Mutating a minibinder against bacterial cold shock protein 2

The site on bacterial cold shock protein 2 posed a mixed chemical problem. Its strands exposed several aromatic rings, with lysines and a few glutamates among them and in the adjoining loops, so a binder had to meet greasy and charged groups side by side. Every structure and effect on binding described here came from computation, and none from experiment.

Target sequence: MEHGVVKWFNPVKGFGFIAGSDGKEYFVHHSNILMKGFRLLEAGQKVSYQIETVEKGNKAINVTVVKLGGNGNE

Starting minibinder, 79 residues: SELKRKIEKAGDELFEEMKKVVTDEEDYSDLEYYIAVLLDPDASKSKRRRARRKIREIARKYSKELVEIAEKFIELAAQ

Structure prediction before any mutation:
Amino acid sequence: MEHGVVKWFNPVKGFGFIAGSDGKEYFVHHSNILMKGFRLLEAGQKVSYQIETVEKGNKAINVTVVKLGGNGNE
Amino acid sequence: SELKRKIEKAGDELFEEMKKVVTDEEDYSDLEYYIAVLLDPDASKSKRRRARRKIREIARKYSKELVEIAEKFIELAAQ
């Protein structure tokens, strides 16, 4: 499971990029966001994800927003 | 602000044409990725160059109209 921060996300087009903690960027498509309701991201949100390696580039799948407040989840 | 709005409008037009003519799901997904690279302000010059090349290659498979709309987007996004 990888961690990163949303660099930008266009909610109309439904995609963006995550800045990974490994220094790489990962493409994120709204269909790969695990969230009830609106499947949208905002720049600066902390996320966890899995890397799907494809020939053209790396993308993020199973993307979830990490809640603020550390491990003391509500 | 005007340039960002023009880029956004050109991108919307590109996606509308893609929905009409791009029937291969992998080609559609590739176009989404490469368009996103051109919208990413921190993408490297080499990544942007490859994205432009790939968008053109894919668009040529489908129609002259898609090529023209893609070229408009590419030109605006280069600024």

The binder faced the site with its first two helices and the loop after helix 2. Each step applied several mutations to the working design, meaning the best one found up to that point.

Step 1 made E26->K and D40->T. Binder E26 had no steady target contact, while loop residue D40 formed a salt bridge with target K7, hydrogen-bonded to W8 and lay against W8 and F17, near the like-charged E25. Against the target, this form was predicted to perform far worse than the working design and was dropped. It could not be placed reliably, perhaps because threonine lacked the charge to pair with target K7.

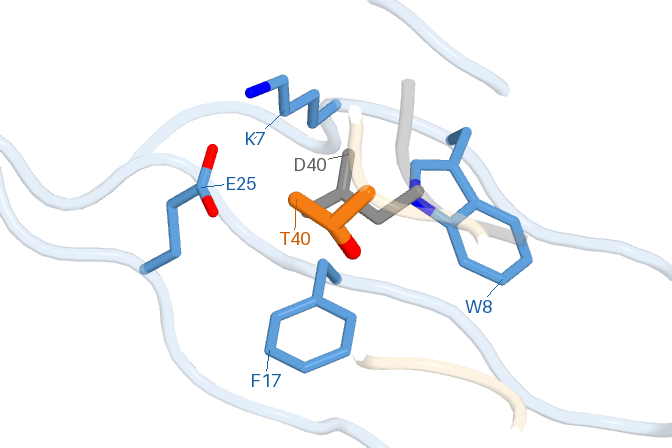
D40->T is shown with target K7, W8, F17 and E25, with the old side chain gray, the new one orange and target residues blue. Dashes in these pictures mark polar contacts in a single prediction; the description keeps to bonds found in a majority of the models.

Step 2 combined Y33->F, I35->L, V37->L and D40->H. On helix 2, Y33 had rested on target F17, F27 and K56, while I35 and V37 grazed target F15 and F17, respectively. According to the structural model, the set greatly decreased binding, and it was discarded. No dependable binding arrangement emerged. The helix mutations were conservative, which made the lost aspartate the likeliest cause.

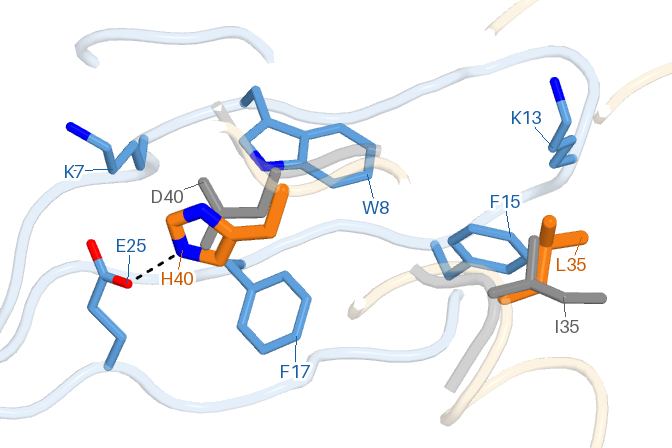
D40->H and I35->L are shown with target K7, W8, K13, F15, F17 and E25.

Step 3 paired Y33->K with I35->V, replacing the ring beside target F27 and K56 and shortening the side chain near target F15. The pair worsened predicted binding sharply and was set aside. The binder's position became uncertain. Lysine plausibly gave up aromatic packing while bringing a positive charge toward target K56.

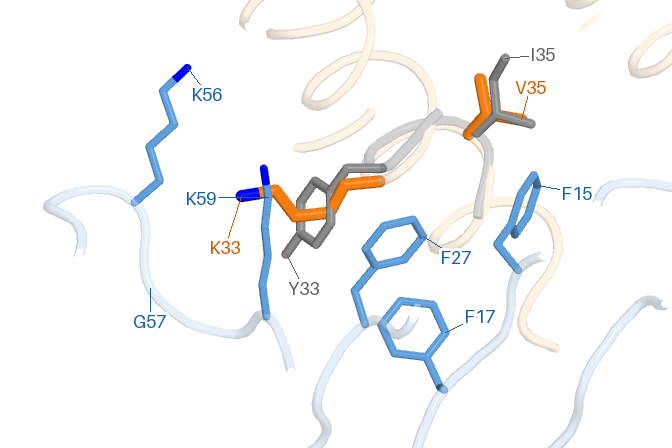
Y33->K and I35->V are shown with target F15, F17, F27 and K56.

Step 4 introduced D12->P, I35->L, D40->P and R50->V. Binder D12 and D40 had paired with target K13 and K7, respectively; I35 brushed target F15, and R50, on helix 3, brushed target E55 and K56. In short, the prediction was much worse, and the set was rejected. No trustworthy complex was found. Both salt-bridging groups were gone, and proline may also have distorted helix 1.

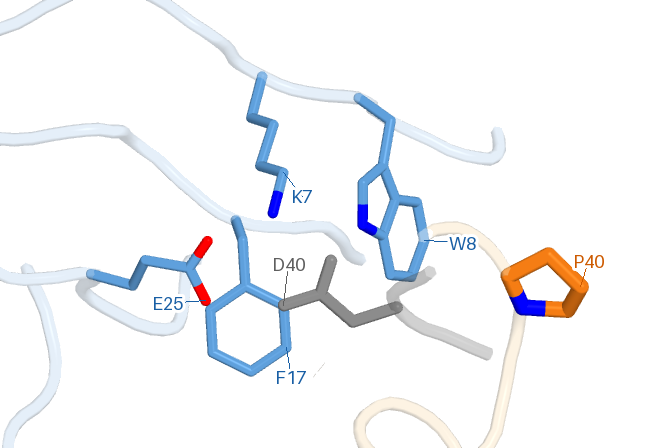
D40->P is overlaid on the earlier design's pose, with target K7, W8, F17 and E25.

Step 5 made E8->D, E32->D, Y34->F and R50->K. Binder E8 had hydrogen-bonded to target N10 and paired with K13. Binder E32 hydrogen-bonded to target H29, Y34 leaned on target K56, and R50 lay at the margin. As modeled, the set appeared to impair binding, and it was not kept. Binder D8 made only a backbone hydrogen bond with target K13, while D32 retained target H29 and added packing on target F15. Binder F34 and K50 had no lasting contacts. Shorter reach at position 8 may have contributed.

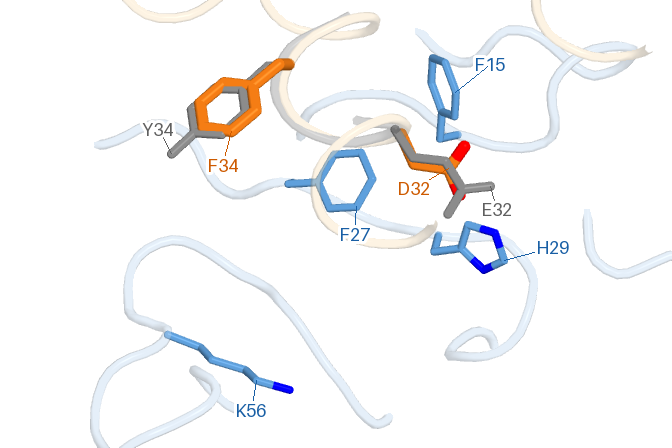
E32->D and Y34->F are shown with target F15, F27, H29 and K56.

Step 6 tried A36->L with R50->D. The methyl group of binder A36 had nestled against target F15, F17 and F27, whereas R50 was peripheral. This form was expected to perform far worse than the working design and was dropped. With no reliable placement to inspect, a reasonable inference was that leucine was too large for the space beneath helix 2.

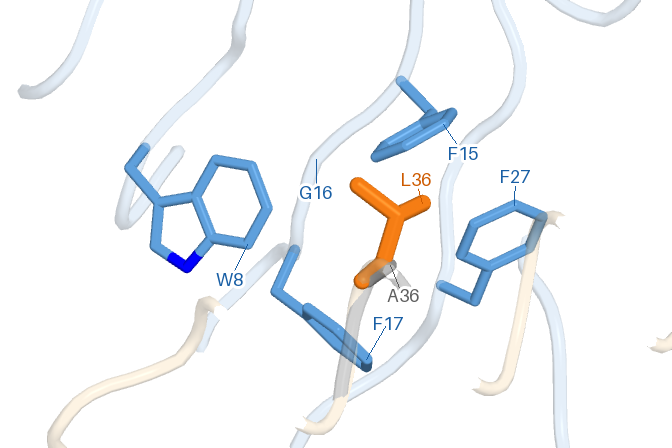
A36->L is overlaid on the earlier design's pose, with target W8, F15, F17 and F27.

Step 7 combined D12->V, F15->L, L39->F and P41->L. Binder D12, F15 and L39 had all met target K13, and the latter two also covered target F15. Binder L39 lay on target W8, which P41 only skimmed. According to the model, binding decreased greatly, and the set was discarded. The interface was left undefined, possibly because a salt bridge and its neighboring hydrophobic packing were altered together.

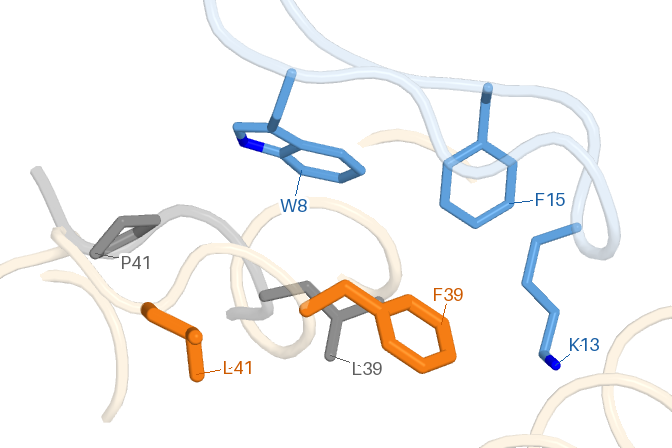
L39->F and P41->L are shown with target W8, K13 and F15.

Step 8 made K4->Q, K6->R, D40->T and E65->R. Of these binder residues, only D40 had steadily engaged the target, at K7, W8 and F17. The combination worsened predicted binding and was set aside. Again the binder could not be positioned with confidence. The mutation shared with step 1 cast suspicion on D40->T, although contacts did not explain the smaller loss here.

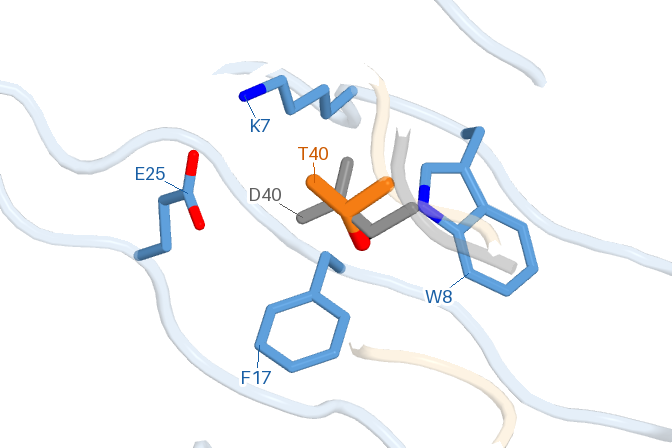
D40->T is shown beside target K7, W8, F17 and E25.

Step 9 paired Y34->Q with A36->M. Binder Y34 had lain along target K56, and A36 against the three target phenylalanines. Put briefly, the computed result was far worse, and neither was kept. No convincing arrangement was obtained. Crowding at position 36 would fit both this result and step 6, though the lost tyrosine may also have mattered.

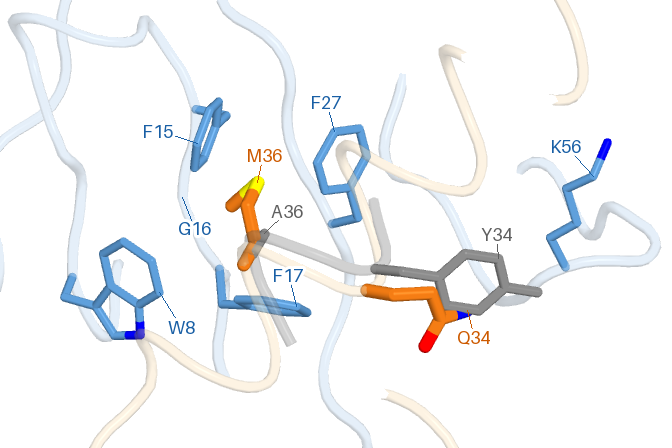
A36->M and Y34->Q are shown with target W8, F15, F17, F27 and K56.

Step 10 introduced Y33->W, D40->Y, P41->I and D42->V. Binder Y33 had covered target F17, F27 and K56, P41 skimmed target W8, and both aspartates formed salt bridges with target K7. The modeled set appeared to impair binding severely and was rejected. Its contacts could not be assigned. Removing the acids should have eased repulsion from target E25, but losing their pairing with K7 probably cost more, and tryptophan may have added crowding.

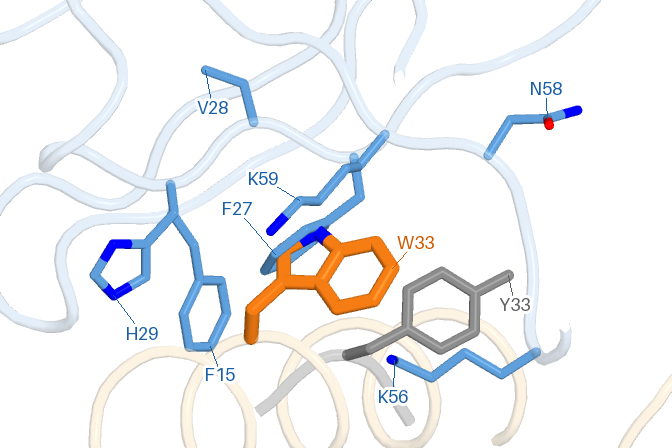
Y33->W is overlaid on the earlier design's pose, with target F15, F27, H29 and K56.

Step 11 made E32->L, D40->F and D42->Q, removing the binder's hydrogen bond to target H29 and its salt bridges to target K7. This form was predicted to fare much worse than the working design and was dropped. It had no well-defined position on the target. Added hydrophobic surface apparently could not replace these polar contacts, even beside aromatic rings.

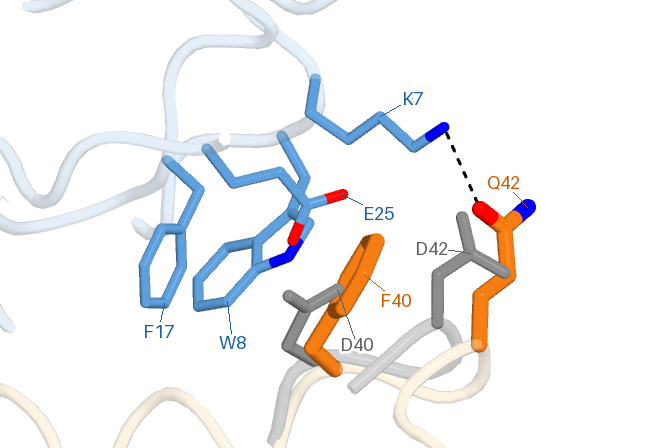
D40->F and D42->Q are shown with target K7, W8, F17 and E25.

Step 12 combined Y33->F, Y34->R, A36->G and D40->L. The old residues had spanned the site, from target K56 across the phenylalanines to W8 and K7. According to the structural model, binding fell steeply, and the set was discarded. The complex was too uncertain to interpret. Lost methyl packing, a more flexible helix, arginine near target K56 and the missing aspartate were all possible causes.

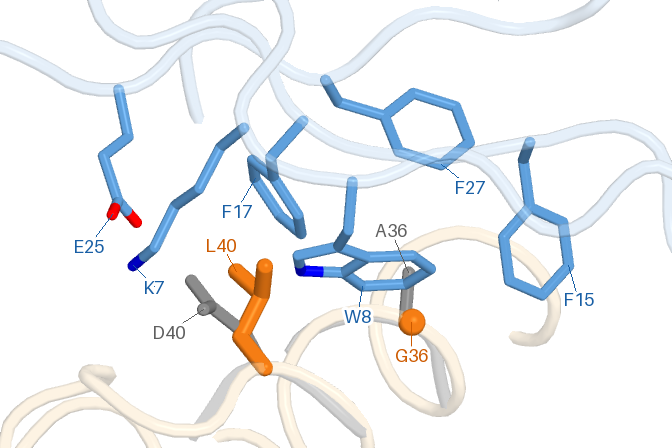
D40->L and A36->G are overlaid on the earlier design's pose, with target K7, W8, F15, F17 and F27.

Step 13 tried F15->M, V37->Y, L39->W and P41->V. Binder F15 and L39 had shared target K13 and F15, with L39 also on target W8; V37 and P41 grazed target F17 and W8, respectively. The set worsened computed binding and was not kept. Binder M15 preserved both contacts and Y37 settled on target F17, but W39 lost target F15 and V41 had no steady partner. The hydrogen bond from binder E8 to target N10 also disappeared. The larger rings seemed to shift packing without improving the fit.

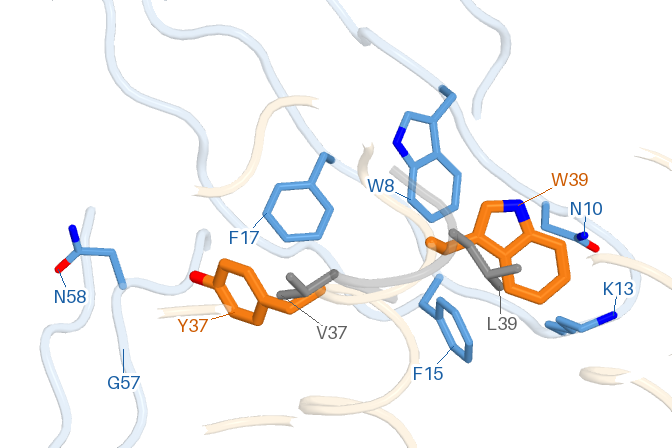
L39->W and V37->Y are shown with target W8, N10, K13, F15 and F17.

Step 14 paired G11->W with D30->E. Binder G11, on helix 1, had just reached target K13, while D30 lay against target K56 in a salt bridge. In sum, the prediction was far worse, and the pair was rejected. No reliable placement resulted. Tryptophan may not have fitted where glycine had been, or the longer acid may have paired poorly.

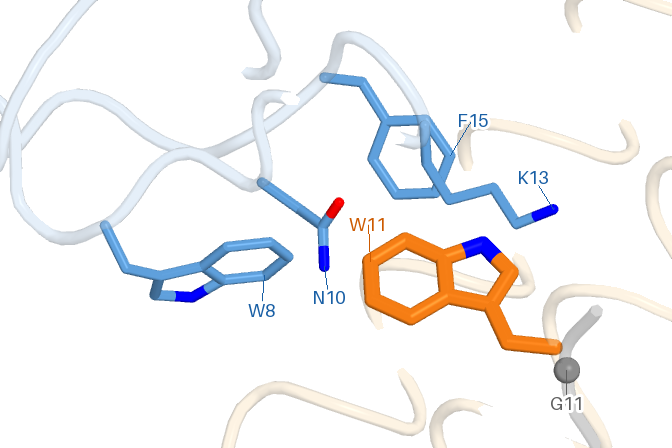
G11->W is shown with target W8, N10, K13 and F15.

Step 15 made K9->E on helix 1 and I74->A on helix 4, where neither old residue had steadily touched the target. As modeled, the pair appeared to enhance binding greatly, and both entered the working design. Neither new residue made a lasting contact. Elsewhere, binder I35 came to rest on target F15, and E8 lost its links to target N10 and K13. The contacts did not readily explain so large a gain; a more negative binder may have suited the lysine-rich site, or the helices may have settled differently.

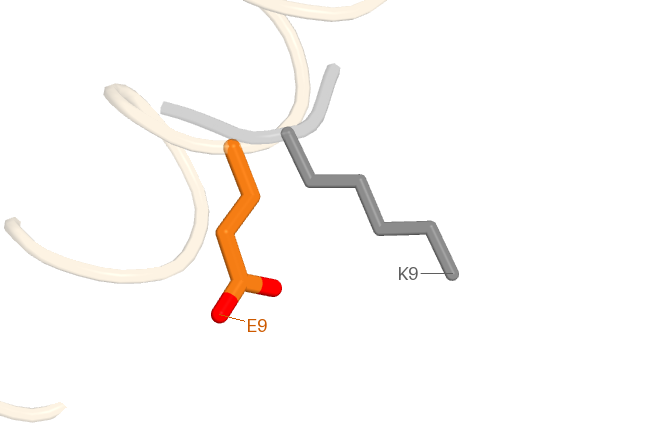
K9->E is shown, with no target residue close enough to be drawn.

Step 16 introduced D12->F, F15->M, D30->S and Y34->R. Binder D12 and D30 had paired with target K13 and K56, respectively, binder F15 covered target K13 and F15, and Y34 flanked target K56. This form was predicted to perform far worse than the new working design and was dropped. Its binding arrangement was unresolved. Removing acids and adding arginine opposite lysines probably spoiled the charge match.

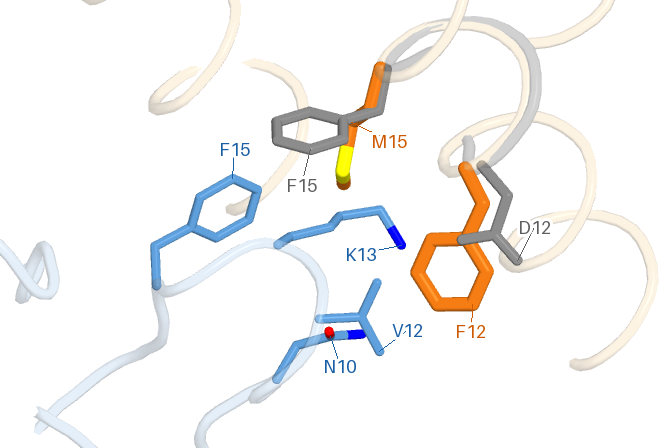
F15->M and D12->F are overlaid on the earlier design's pose, with target N10, V12, K13 and F15.

Step 17 combined K6->R, S29->D and I35->M. Binder K6 had no steady partner, S29 brushed target K56, and I35 rested on target F15. According to the structural model, the set increased binding, and all three were carried forward. Binder M35 reached both target K13 and F15, D29 still only brushed target K56, and R6 stayed clear. Binder F15 lost contact with target F15, as did L39 with target K13. Methionine's reach or the added negative charge could have accounted for the gain.

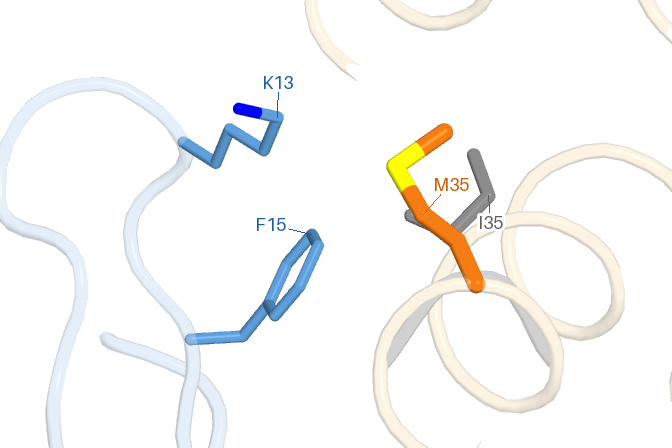
I35->M is shown with target K13 and F15.

Step 18 made Y33->F, Y34->F, M35->L and S63->P. In the working design, Y33 lay on target F27, K56 and G57 and hydrogen-bonded to the K56 backbone. Binder Y34 touched target K56, M35 touched target K13 and F15, and loop residue S63 had no steady target contact. In a word, the prediction was better, and all four were kept. The new residues retained the same packing partners, though F33 lacked the hydrogen bond. Binder R50 now bonded to the backbone of target K56, and binder F15 regained target F15. A subtly improved fit seemed likely, but no single mutation could be credited. The earlier losses involving F33, F34 or L35 had probably depended on the surrounding sequence.

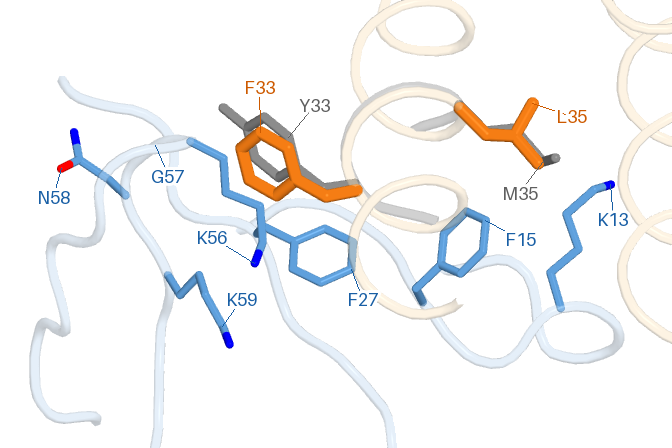
Y33->F and M35->L are shown with target K13, F15, F27, K56 and G57.

The design from step 18 was the best overall, with a confidently modeled interface and far better predicted binding than the start. It carried K6->R, K9->E, S29->D, Y33->F, Y34->F, I35->L, S63->P and I74->A.

Final sequence: SELKRRIEEAGDELFEEMKKVVTDEEDYDDLEFFLAVLLDPDASKSKRRRARRKIREIARKYPKELVEIAEKFAELAAQ

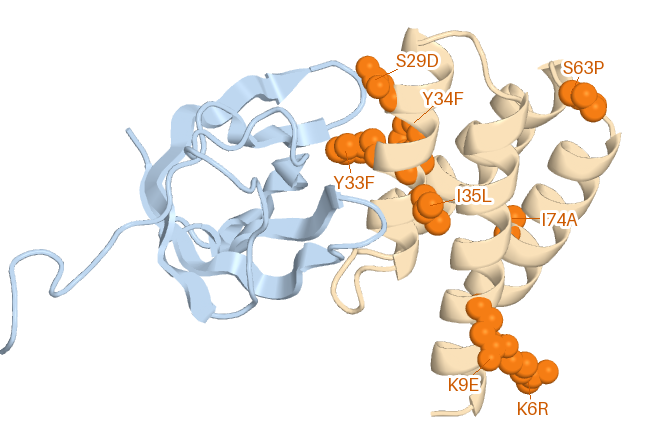
The whole final complex is shown with the target pale blue, the binder pale orange and side chains that differ from the start as orange spheres.

The predictions favored a close-fitting hydrophobic center bordered by acids, although no mutation was tested alone. In the center, they favored a small alanine at binder position 36 against target F15, F17 and F27, with binder F15, L35 and L39 together covering target W8, K13 and F15. Phenyl rings at binder positions 33 and 34 suited target K56, with the first also reaching F27. At the border, they favored binder D12 opposite target K13, D30 opposite target K56, E32 at target H29, and D40 and D42 at target K7. Extra negative charge outside the main contacts also accompanied predicted gains. The changes to avoid, by the same predictions, were replacing D40, enlarging or removing the side chain of A36, putting larger rings at binder positions 11, 33 or 39, and placing positive charge at 33 or 34.